# Mutating a minibinder against SecA

The target was a sequence from Bacteroidota annotated as preprotein translocase subunit SecA, possibly just one domain of it. The site was a mostly helical surface, with methionines, leucines, isoleucines and phenylalanines flanked by lysines and a loop carrying glutamates.

Target sequence: MFGLFKKKEDEVKVVDKVVISEEAKLQVMYSYWNQNKNIQFIFWFDETLRLAESYFATQTNESIVLLTAREASAHLLNGKIAVFAEHYPIHSKEDALYKKLNLQKVEVFSSLREPLFNKFGGDKIIQLMQQLGMKEDEVIEHKMISKAIRNAQDKIEKKVPFEQTAQSQEDWLAKNSPDQNTGQ

Starting binder: MEKYFKALEEMVEFLKEAAKEKIEEIDDEDDKELLKEFIKELDKMAKEVAEKLKKGKPSAVKSIIRGGLVFLLVFYNDDEILEKFKEIINKYLN

Predicted complex (target, then binder):
């Protein structure tokens, strides 16, 4: 086994599923779970979990188990398909968790309105998509999107040697990276 | 059908040139690498769309073009690039 090829083959494959808004993301996530009850949603931020919990309660009386990243374990995920409801702003934290959970492939949902996407001009891109008749529930997947997200995460990580934890992505970025893109 | 081929051709040409200009302006090596890979993927996307158009599946092509708009994320909220892209859309796709 060649070390160079082994490093590339050992990296967890991330499949990014991007929607245009937070509400659309929750709708797509619910529909996804309803089609396959073997899905386990995992949340990095407590606020994201709370919003998803509230939304799912409006859709069904069925109990849907929602886990924070802190609660997730290989045991709890046994036989289930791990689906993350968001990115963490620091990729090394994501990678460490993915490996701890023994995941080889992970699906991650994102909304273009999430603060992580603010530097990318998501609102203007959303307007263009709507002008072309894009549906609210359209899911966009492409490796270039994944690479753009990873590039943004790597830039944040280089500037945050000692992170402060937070209950939301917005609060995390405000505490740890308030002036990330002033030089655009 | 022909308007979609013209729109695809102009969009691809514009985005490739915009990426090449950005590569010359940007100091960040990770951003340069992202843009270089974007140029390669743009060629692949263009071939996929062209094949769908040849098969007479224009609704699938619209979905691919809409999905491709997220690629504008690689330009980091560049208003000049976004406005020029809007001009191309209005010219061919209204």
């Amino acid at each position: 086994m060649f070390g160079l090829f082994k490093k590339k083959e050992d990296e967890v494959k991330v499949v990014d599923k991007v929607v245009i808004s937070e509400e659309a993301k929750l709708q797509v996530m619910y529909s996804y779970w309803n089609q396959n009850k073997n899905i386990q949603f995992i949340f990095w931020f407590d606020e994201t979990l709370r919003l998803a919990e509230s939304y799912f309660a409006t859709q069904t009386n069925e109990s849907i188990v929602l886990l924070t990243a802190r609660e997730a374990s290989a045991h709890l995920l046994n036989g289930k398909i791990a689906v993350f409801a968001e990115h963490y702003p620091i990729h090394s934290k994501e990678d460490a968790l993915y490996k701890k959970l023994n995941l080889q492939k992970v699906e991650v949902f994102s909304s273009l309105r999430e603060p992580l996407f603010n530097k990318f001009g998501g609102d203007k891109i959303i307007q263009l998509m709507q002008q072309l008749g894009m549906k609210e529930d359209e899911v966009i997947e492409h490796k270039m999107i994944s690479k753009a997200i990873r590039n943004a995460q790597d830039k944040i990580e280089k500037k945050v040697p000692f992170e402060q934890t937070a209950q939301s992505q917005e609060d995390w970025l405000a505490k740890n990276s308030p002036d990330q893109n002033t030089g655009q | 059908m022909e308007k979609y081929f013209k729109a695809l051709e102009e969009m691809v040409e514009f985005l490739k040139e915009a990426a090449k200009e950005k590569i010359e302006e940007i100091d960040d090596e990770d951003d340069k690498e992202l843009l270089k890979e974007f140029i390669k993927e743009l060629d692949k996307m263009a071939k996929e769309v062209a094949e769908k158009l040849k098969k007479g599946k224009p609704s699938a092509v619209k979905s691919i073009i809409r999905g491709g708009l997220v690629f504008l994320l690689v330009f980091y909220n560049d208003d000049e690039i976004l406005e020029k892209f809007k001009e191309i859309i209005n010219k061919y796709l209204n």

The 94-residue binder met this surface mainly through helices 2, 3 and 4. Below, residues numbered under 100 are the binder's and those above 100 are the target's. Each mutant was built on the baseline, the best design up to that point. All structures and outcomes came from computational prediction, and none was checked by experiment.

## Glu37Asp + Arg66Pro

Glu37Asp + Arg66Pro ranked worse than the starting design. On helix 2, the shorter Asp37 kept the salt bridge to target Lys147 but no longer packed against it or Met144. On helix 3, Arg66 had paired with Glu138, hydrogen-bonded to the Leu132 backbone and rested on Met134. Proline traded these for Ile140 and His142 in a shifted pose, and may also have strained the helix.

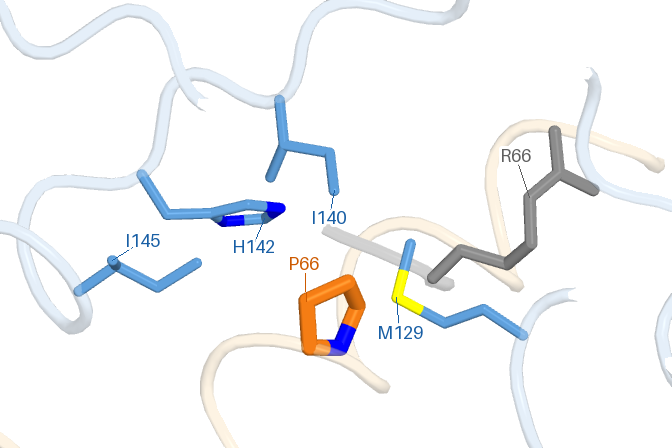
Arg66Pro near target Met129, Ile140, His142 and Ile145, with the old binder laid onto the new pose; the old side chain is gray, the new one orange and the target blue. Only one of the repeated predictions is pictured each time, with dashes for its possible hydrogen bonds; the text counts only contacts that most of the models share.

## Arg66Thr + Leu69Tyr

Arg66Thr + Leu69Tyr scored about level with the baseline and was not kept. Thr66 gave up arginine's polar contacts and packed on Met129 and Ile140. Nearby on helix 3, Tyr69 kept leucine's contact with Leu128, left Met129 and reached Lys124 and Ile125. As the binder moved, Phe38 and Met45 replaced Leu34 and Glu37 on Met144, so gains and losses may have cancelled.

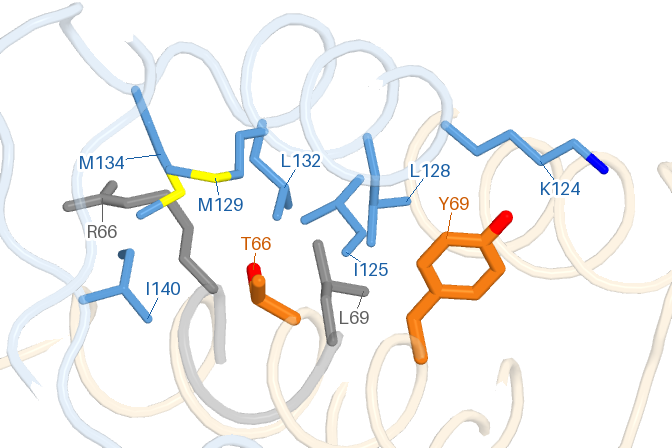
Arg66Thr + Leu69Tyr, old binder superposed on the new pose, with target Lys124, Ile125, Leu128, Met129 and Ile140.

## Glu41Asn + Arg66Leu + Leu72Phe + Ile89Val

Predicted binding was weaker with Glu41Asn + Arg66Leu + Leu72Phe + Ile89Val. Neutral Asn41 lost helix 2's salt bridge to Lys143, and Leu66 lost the one to Glu138, settling on Met129 and Ile140. Phe72 on helix 3 did not keep leucine's contact with Ile125, while Val89 on helix 4 still met Leu132. The lost charge pairs were plausible causes, but the pose also changed.

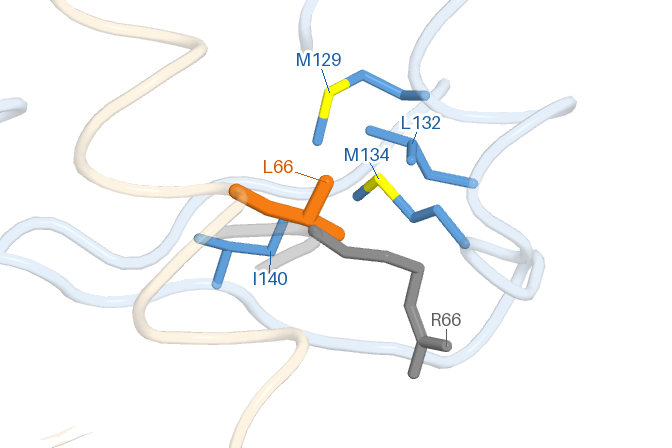
Arg66Leu beside target Met129, Leu132, Met134 and Ile140, with the old binder overlaid on the new pose.

## Arg66Lys + Asp79Phe

Arg66Lys + Asp79Phe left the ranking essentially unchanged, and the baseline stayed. Lysine, also long and positive, preserved the Glu138 salt bridge and lay along Met129, Leu132 and Met134, though without the backbone hydrogen bond. On helix 4, Phe79 exchanged a salt bridge to Lys124 for packing against that lysine and Gly121, apparently at little net cost.

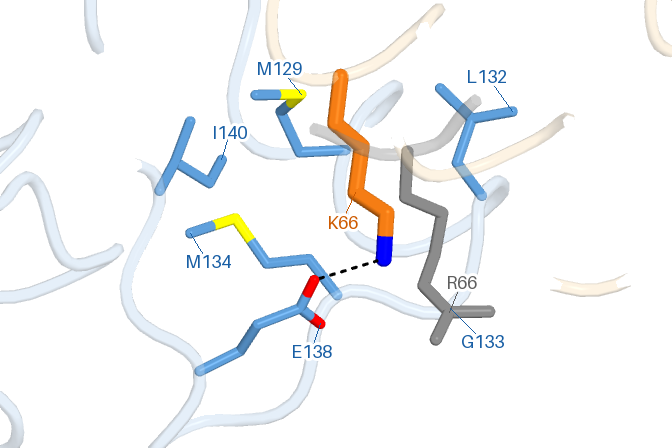
Arg66Lys among target Met129, Leu132, Met134, Glu138 and Ile140.

## Arg66Tyr + Leu93Lys

The Arg66Tyr + Leu93Lys mutant scored below the baseline. Tyr66 packed on Met129 and Ile140 in place of arginine's polar contacts. On helix 4, Leu93 had only grazed Leu132, and lysine there hydrogen-bonded to the Gln131 backbone. The binder shifted, and Leu34 and Glu37 came off Met144. Threonine had made similar exchanges in a mutant that held level, so these contacts did not fully explain the drop.

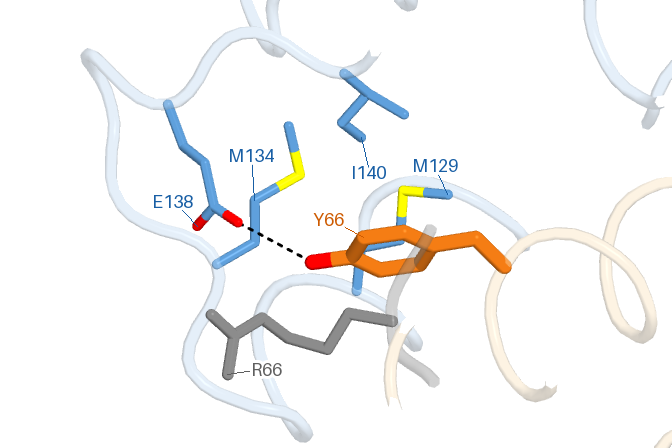
Arg66Tyr with target Met129, Met134, Glu138 and Ile140, the old binder superposed on the new pose.

## Leu34Phe + Asn77Asp

Leu34Phe + Asn77Asp was expected to be a weaker binder. Leu34 on helix 2 had fitted against Met144, Lys147 and Ala148, whereas phenylalanine kept only Lys147, suggesting that the ring suited this spot poorly. Loop residue 77 lost its faint contact around Phe120. A new salt bridge from Asp28 to Lys158 did not make up the difference.

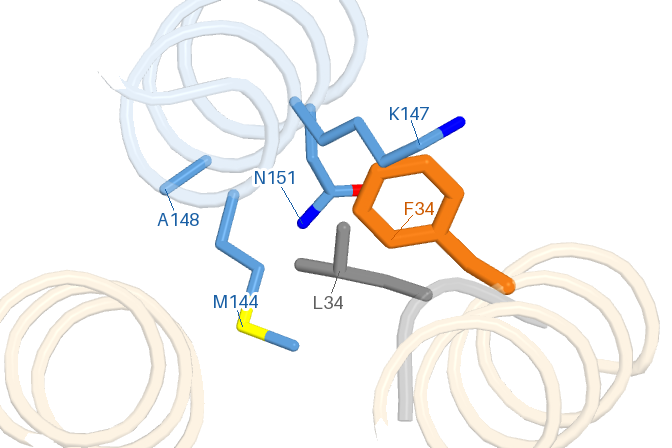
Leu34Phe against target Met144, Lys147, Ala148 and Asn151.

## Asp31Asn + Phe38Tyr

Asp31Asn + Phe38Tyr, both on helix 2, ranked worse. Asn31 still hydrogen-bonded to Asn151 but, lacking a charge, lost the salt bridge to Lys155. Tyr38 packed on Met144, which phenylalanine had only brushed. The missing charge seemed the likelier cause.

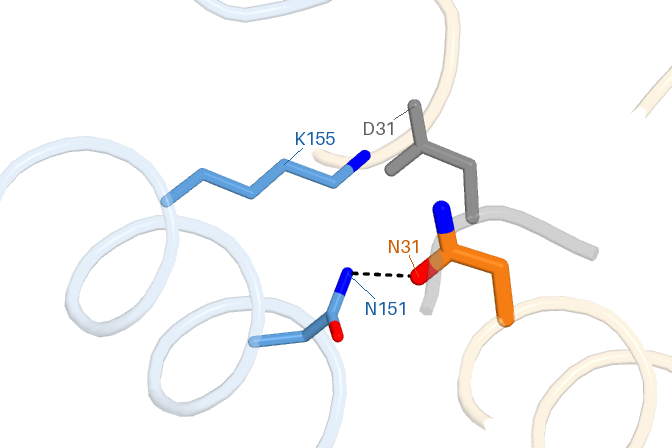
Asp31Asn beside target Asn151 and Lys155.

## Asp30Asn + Lys86Val

With Asp30Asn + Lys86Val, predicted binding hardly changed, and neither mutation was retained. Asn30 on helix 2 lost the salt bridge to Lys158, while Val86 on helix 4 packed on Leu128 as the lysine had. That salt bridge, at the edge of the site, appeared dispensable.

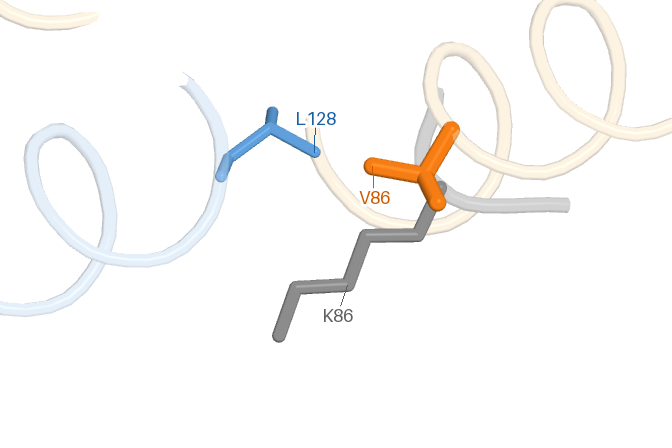
Lys86Val next to target Leu128.

## Gly67Ile + Leu72Ile + Val74Ile + Phe85Tyr

Gly67Ile + Leu72Ile + Val74Ile + Phe85Tyr scored far above the starting design and became the baseline. On helix 3, Val74 had made no lasting contact, but isoleucine, one carbon larger, reached Phe117, Phe120, Ala148 and Ile149. Ile67 added packing on His142 where glycine had offered no side chain. Ile72 lost the contact with Ile125, which Leu69 picked up, and Tyr85 on helix 4 stayed clear of the target. Better burial of nonpolar surface was a reasonable explanation, though no mutation was tested alone.

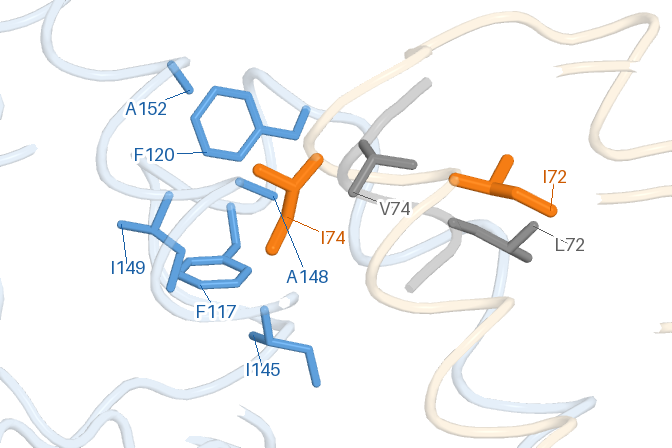
Val74Ile and Leu72Ile, old binder laid onto the new pose, with target Phe117, Phe120, Ile145, Ala148, Ile149 and Ala152.

## Lys62Val + Val70Ser

Predicted binding was much weaker for Lys62Val + Val70Ser, both on helix 3. Residue 62 only skimmed Leu132 before and after. Val70, however, had sat on Ile140 and Ile145, and the small, polar serine held neither. The pose moved and Ile74 left Phe117, consistent with Val70 being a hydrophobic anchor.

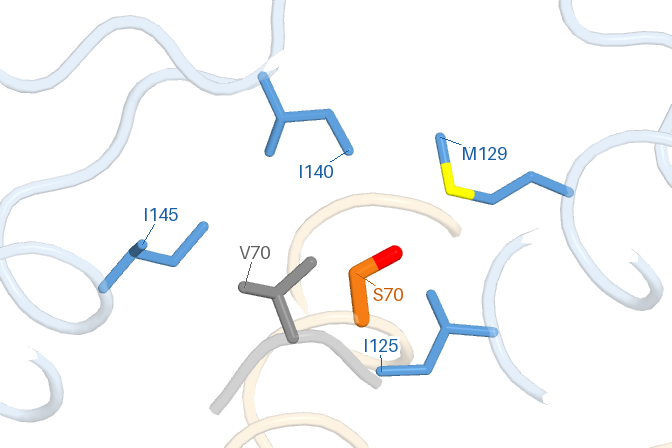
Val70Ser near target Ile125, Met129, Ile140 and Ile145.

## Leu34Ala + Glu37Ser + Phe71Ile + Ile74Arg

Leu34Ala + Glu37Ser + Phe71Ile + Ile74Arg ranked far worse. The short Ala34 and Ser37 let go of Met144 and Lys147, salt bridge included. On helix 3, Ile71 lost phenylalanine's packing on Met144 and Ala148, and Arg74 scarcely reached Ala148, its charge probably unwelcome in the nonpolar patch isoleucine had filled. The binder shifted, also breaking Asp31's polar contacts.

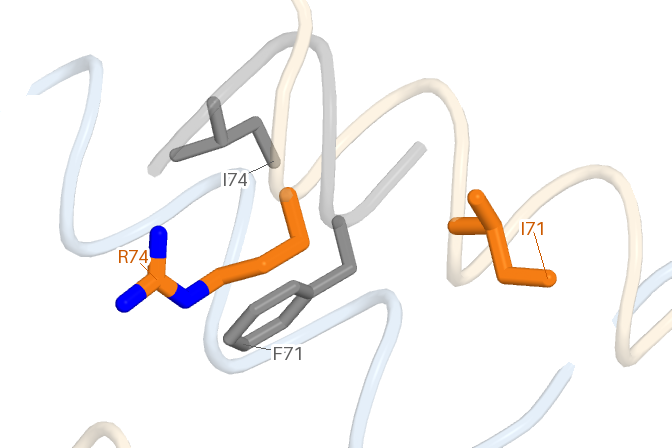
Ile74Arg and Phe71Ile, old binder overlaid on the new pose, with no target residue close enough to be drawn.

## Phe38Glu + Arg66Val + Ile74Met + Phe75Ser

Phe38Glu + Arg66Val + Ile74Met + Phe75Ser scored below the baseline. Met74 kept isoleucine's partners and added Ala152, while Val66 kept arginine's packing but not its polar contacts. Glu38 left Met144 for Lys147 and Asn151, and Ser75 on helix 3 swapped packing on Asn151 for hydrogen bonds to it and Lys155. Asp31 lost both of those partners, so the new bonds may merely have displaced existing ones.

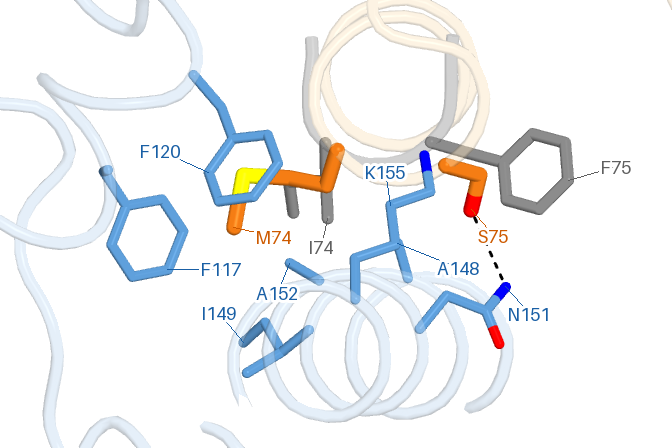
Ile74Met and Phe75Ser with target Phe117, Phe120, Ala148, Ile149, Asn151, Ala152 and Lys155.

## Leu34Ala + Leu93Lys

Leu34Ala + Leu93Lys was expected to be a much weaker binder. Leu34 had covered Met144, Lys147 and Asn151, but alanine only just reached Met144. Lys93 gave up packing on Leu132 for a glancing contact with Gln131. Both changes removed a leucine from the interface, and either could have been costly.

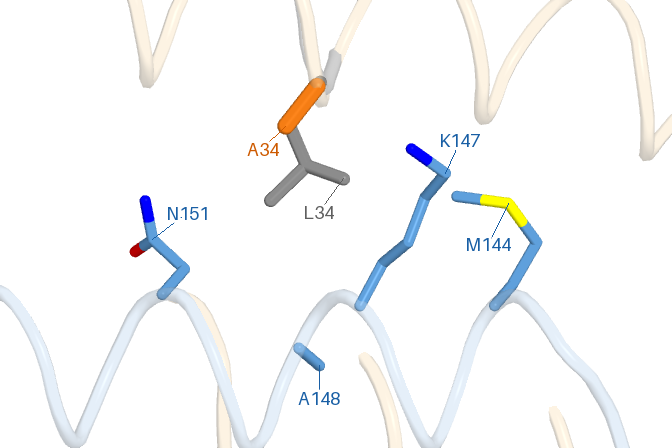
Leu34Ala facing target Met144, Lys147, Ala148 and Asn151.

## Leu69Val + Ile81Met

Leu69Val + Ile81Met ranked better and took over as the baseline. The smaller Val69 kept Ile125, released Leu128 and Met129, and gained Ile145. Residue 81 on helix 4 made no stable target contact in either form. The binder reseated, bringing Val61 onto Leu132, Lys62 onto Met134 and Leu34 onto Ala148, while Arg66 left Glu138 for the Glu141 backbone and His142. Valine may have allowed this fit, though an indirect effect of Met81 remained possible.

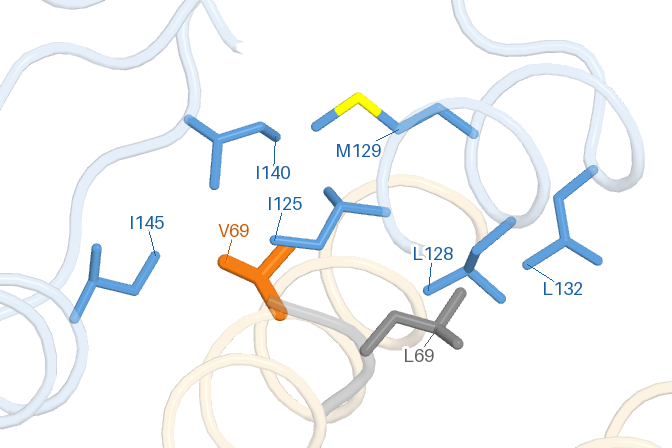
Leu69Val among target Ile125, Leu128, Met129, Leu132, Ile140 and Ile145.

## Leu34Lys + Arg66Asn

Leu34Lys + Arg66Asn scored far below the baseline. Lys34 formed a salt bridge to Asp154 but abandoned leucine's packing on Lys147, Ala148 and Asn151. Asn66 packed on His142 and Ile145 without the hydrogen bond to the Glu141 backbone. In the shifted pose, Asp31 left Asn151 and Lys155 for Lys158. The new charge pairs seemed a poor exchange for the original seating of helix 2.

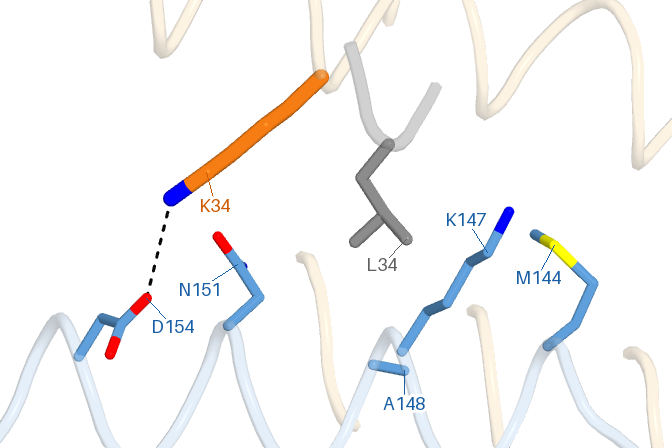
Leu34Lys near target Met144, Lys147, Ala148, Asn151 and Asp154.

## The final design

The best design carried Gly67Ile + Leu69Val + Leu72Ile + Val74Ile + Ile81Met + Phe85Tyr. It ranked far better than the start, and its interface was predicted with confidence.

Final binder: MEKYFKALEEMVEFLKEAAKEKIEEIDDEDDKELLKEFIKELDKMAKEVAEKLKKGKPSAVKSIIRIGVVFILIFYNDDEMLEKYKEIINKYLN

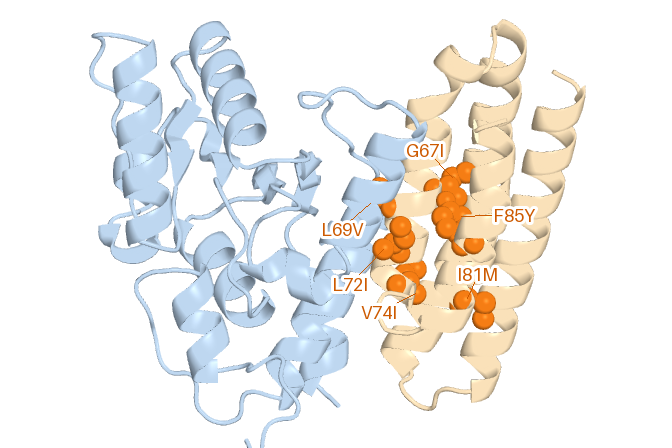
The whole final complex, with the target pale blue, the binder pale orange and the side chains that differ from the start as orange spheres.

## What the predictions favored

The predictions favored aliphatic side chains along helix 3. In the final model, Ile65, Val69, Val70, Ile72 and Leu73 covered a nonpolar surface including target Ile125, Leu128, Met129, Ile140, Ile145 and Ile149. Tyr76 on Phe120 and Ile89 on Leu128 and Leu132 extended that cover. Ile67 and Ile74 arrived with the largest gain but were not among the final pose's main contacts, so their roles remained uncertain.

On helix 2, the preference was for leucine at 34 and acids at 31, 37 and 41, facing target Lys155, Lys147 and Lys143. Arginine at 66 was never bettered, although mutants with lysine or threonine held level. In the final pose, Lys62 supplied the positive charge for Glu138.

The changes to avoid, inferred from combined mutations, were a small, aromatic or charged residue at 34, serine at 70, arginine at 74, lysine at 93, and neutral replacements for those three acids.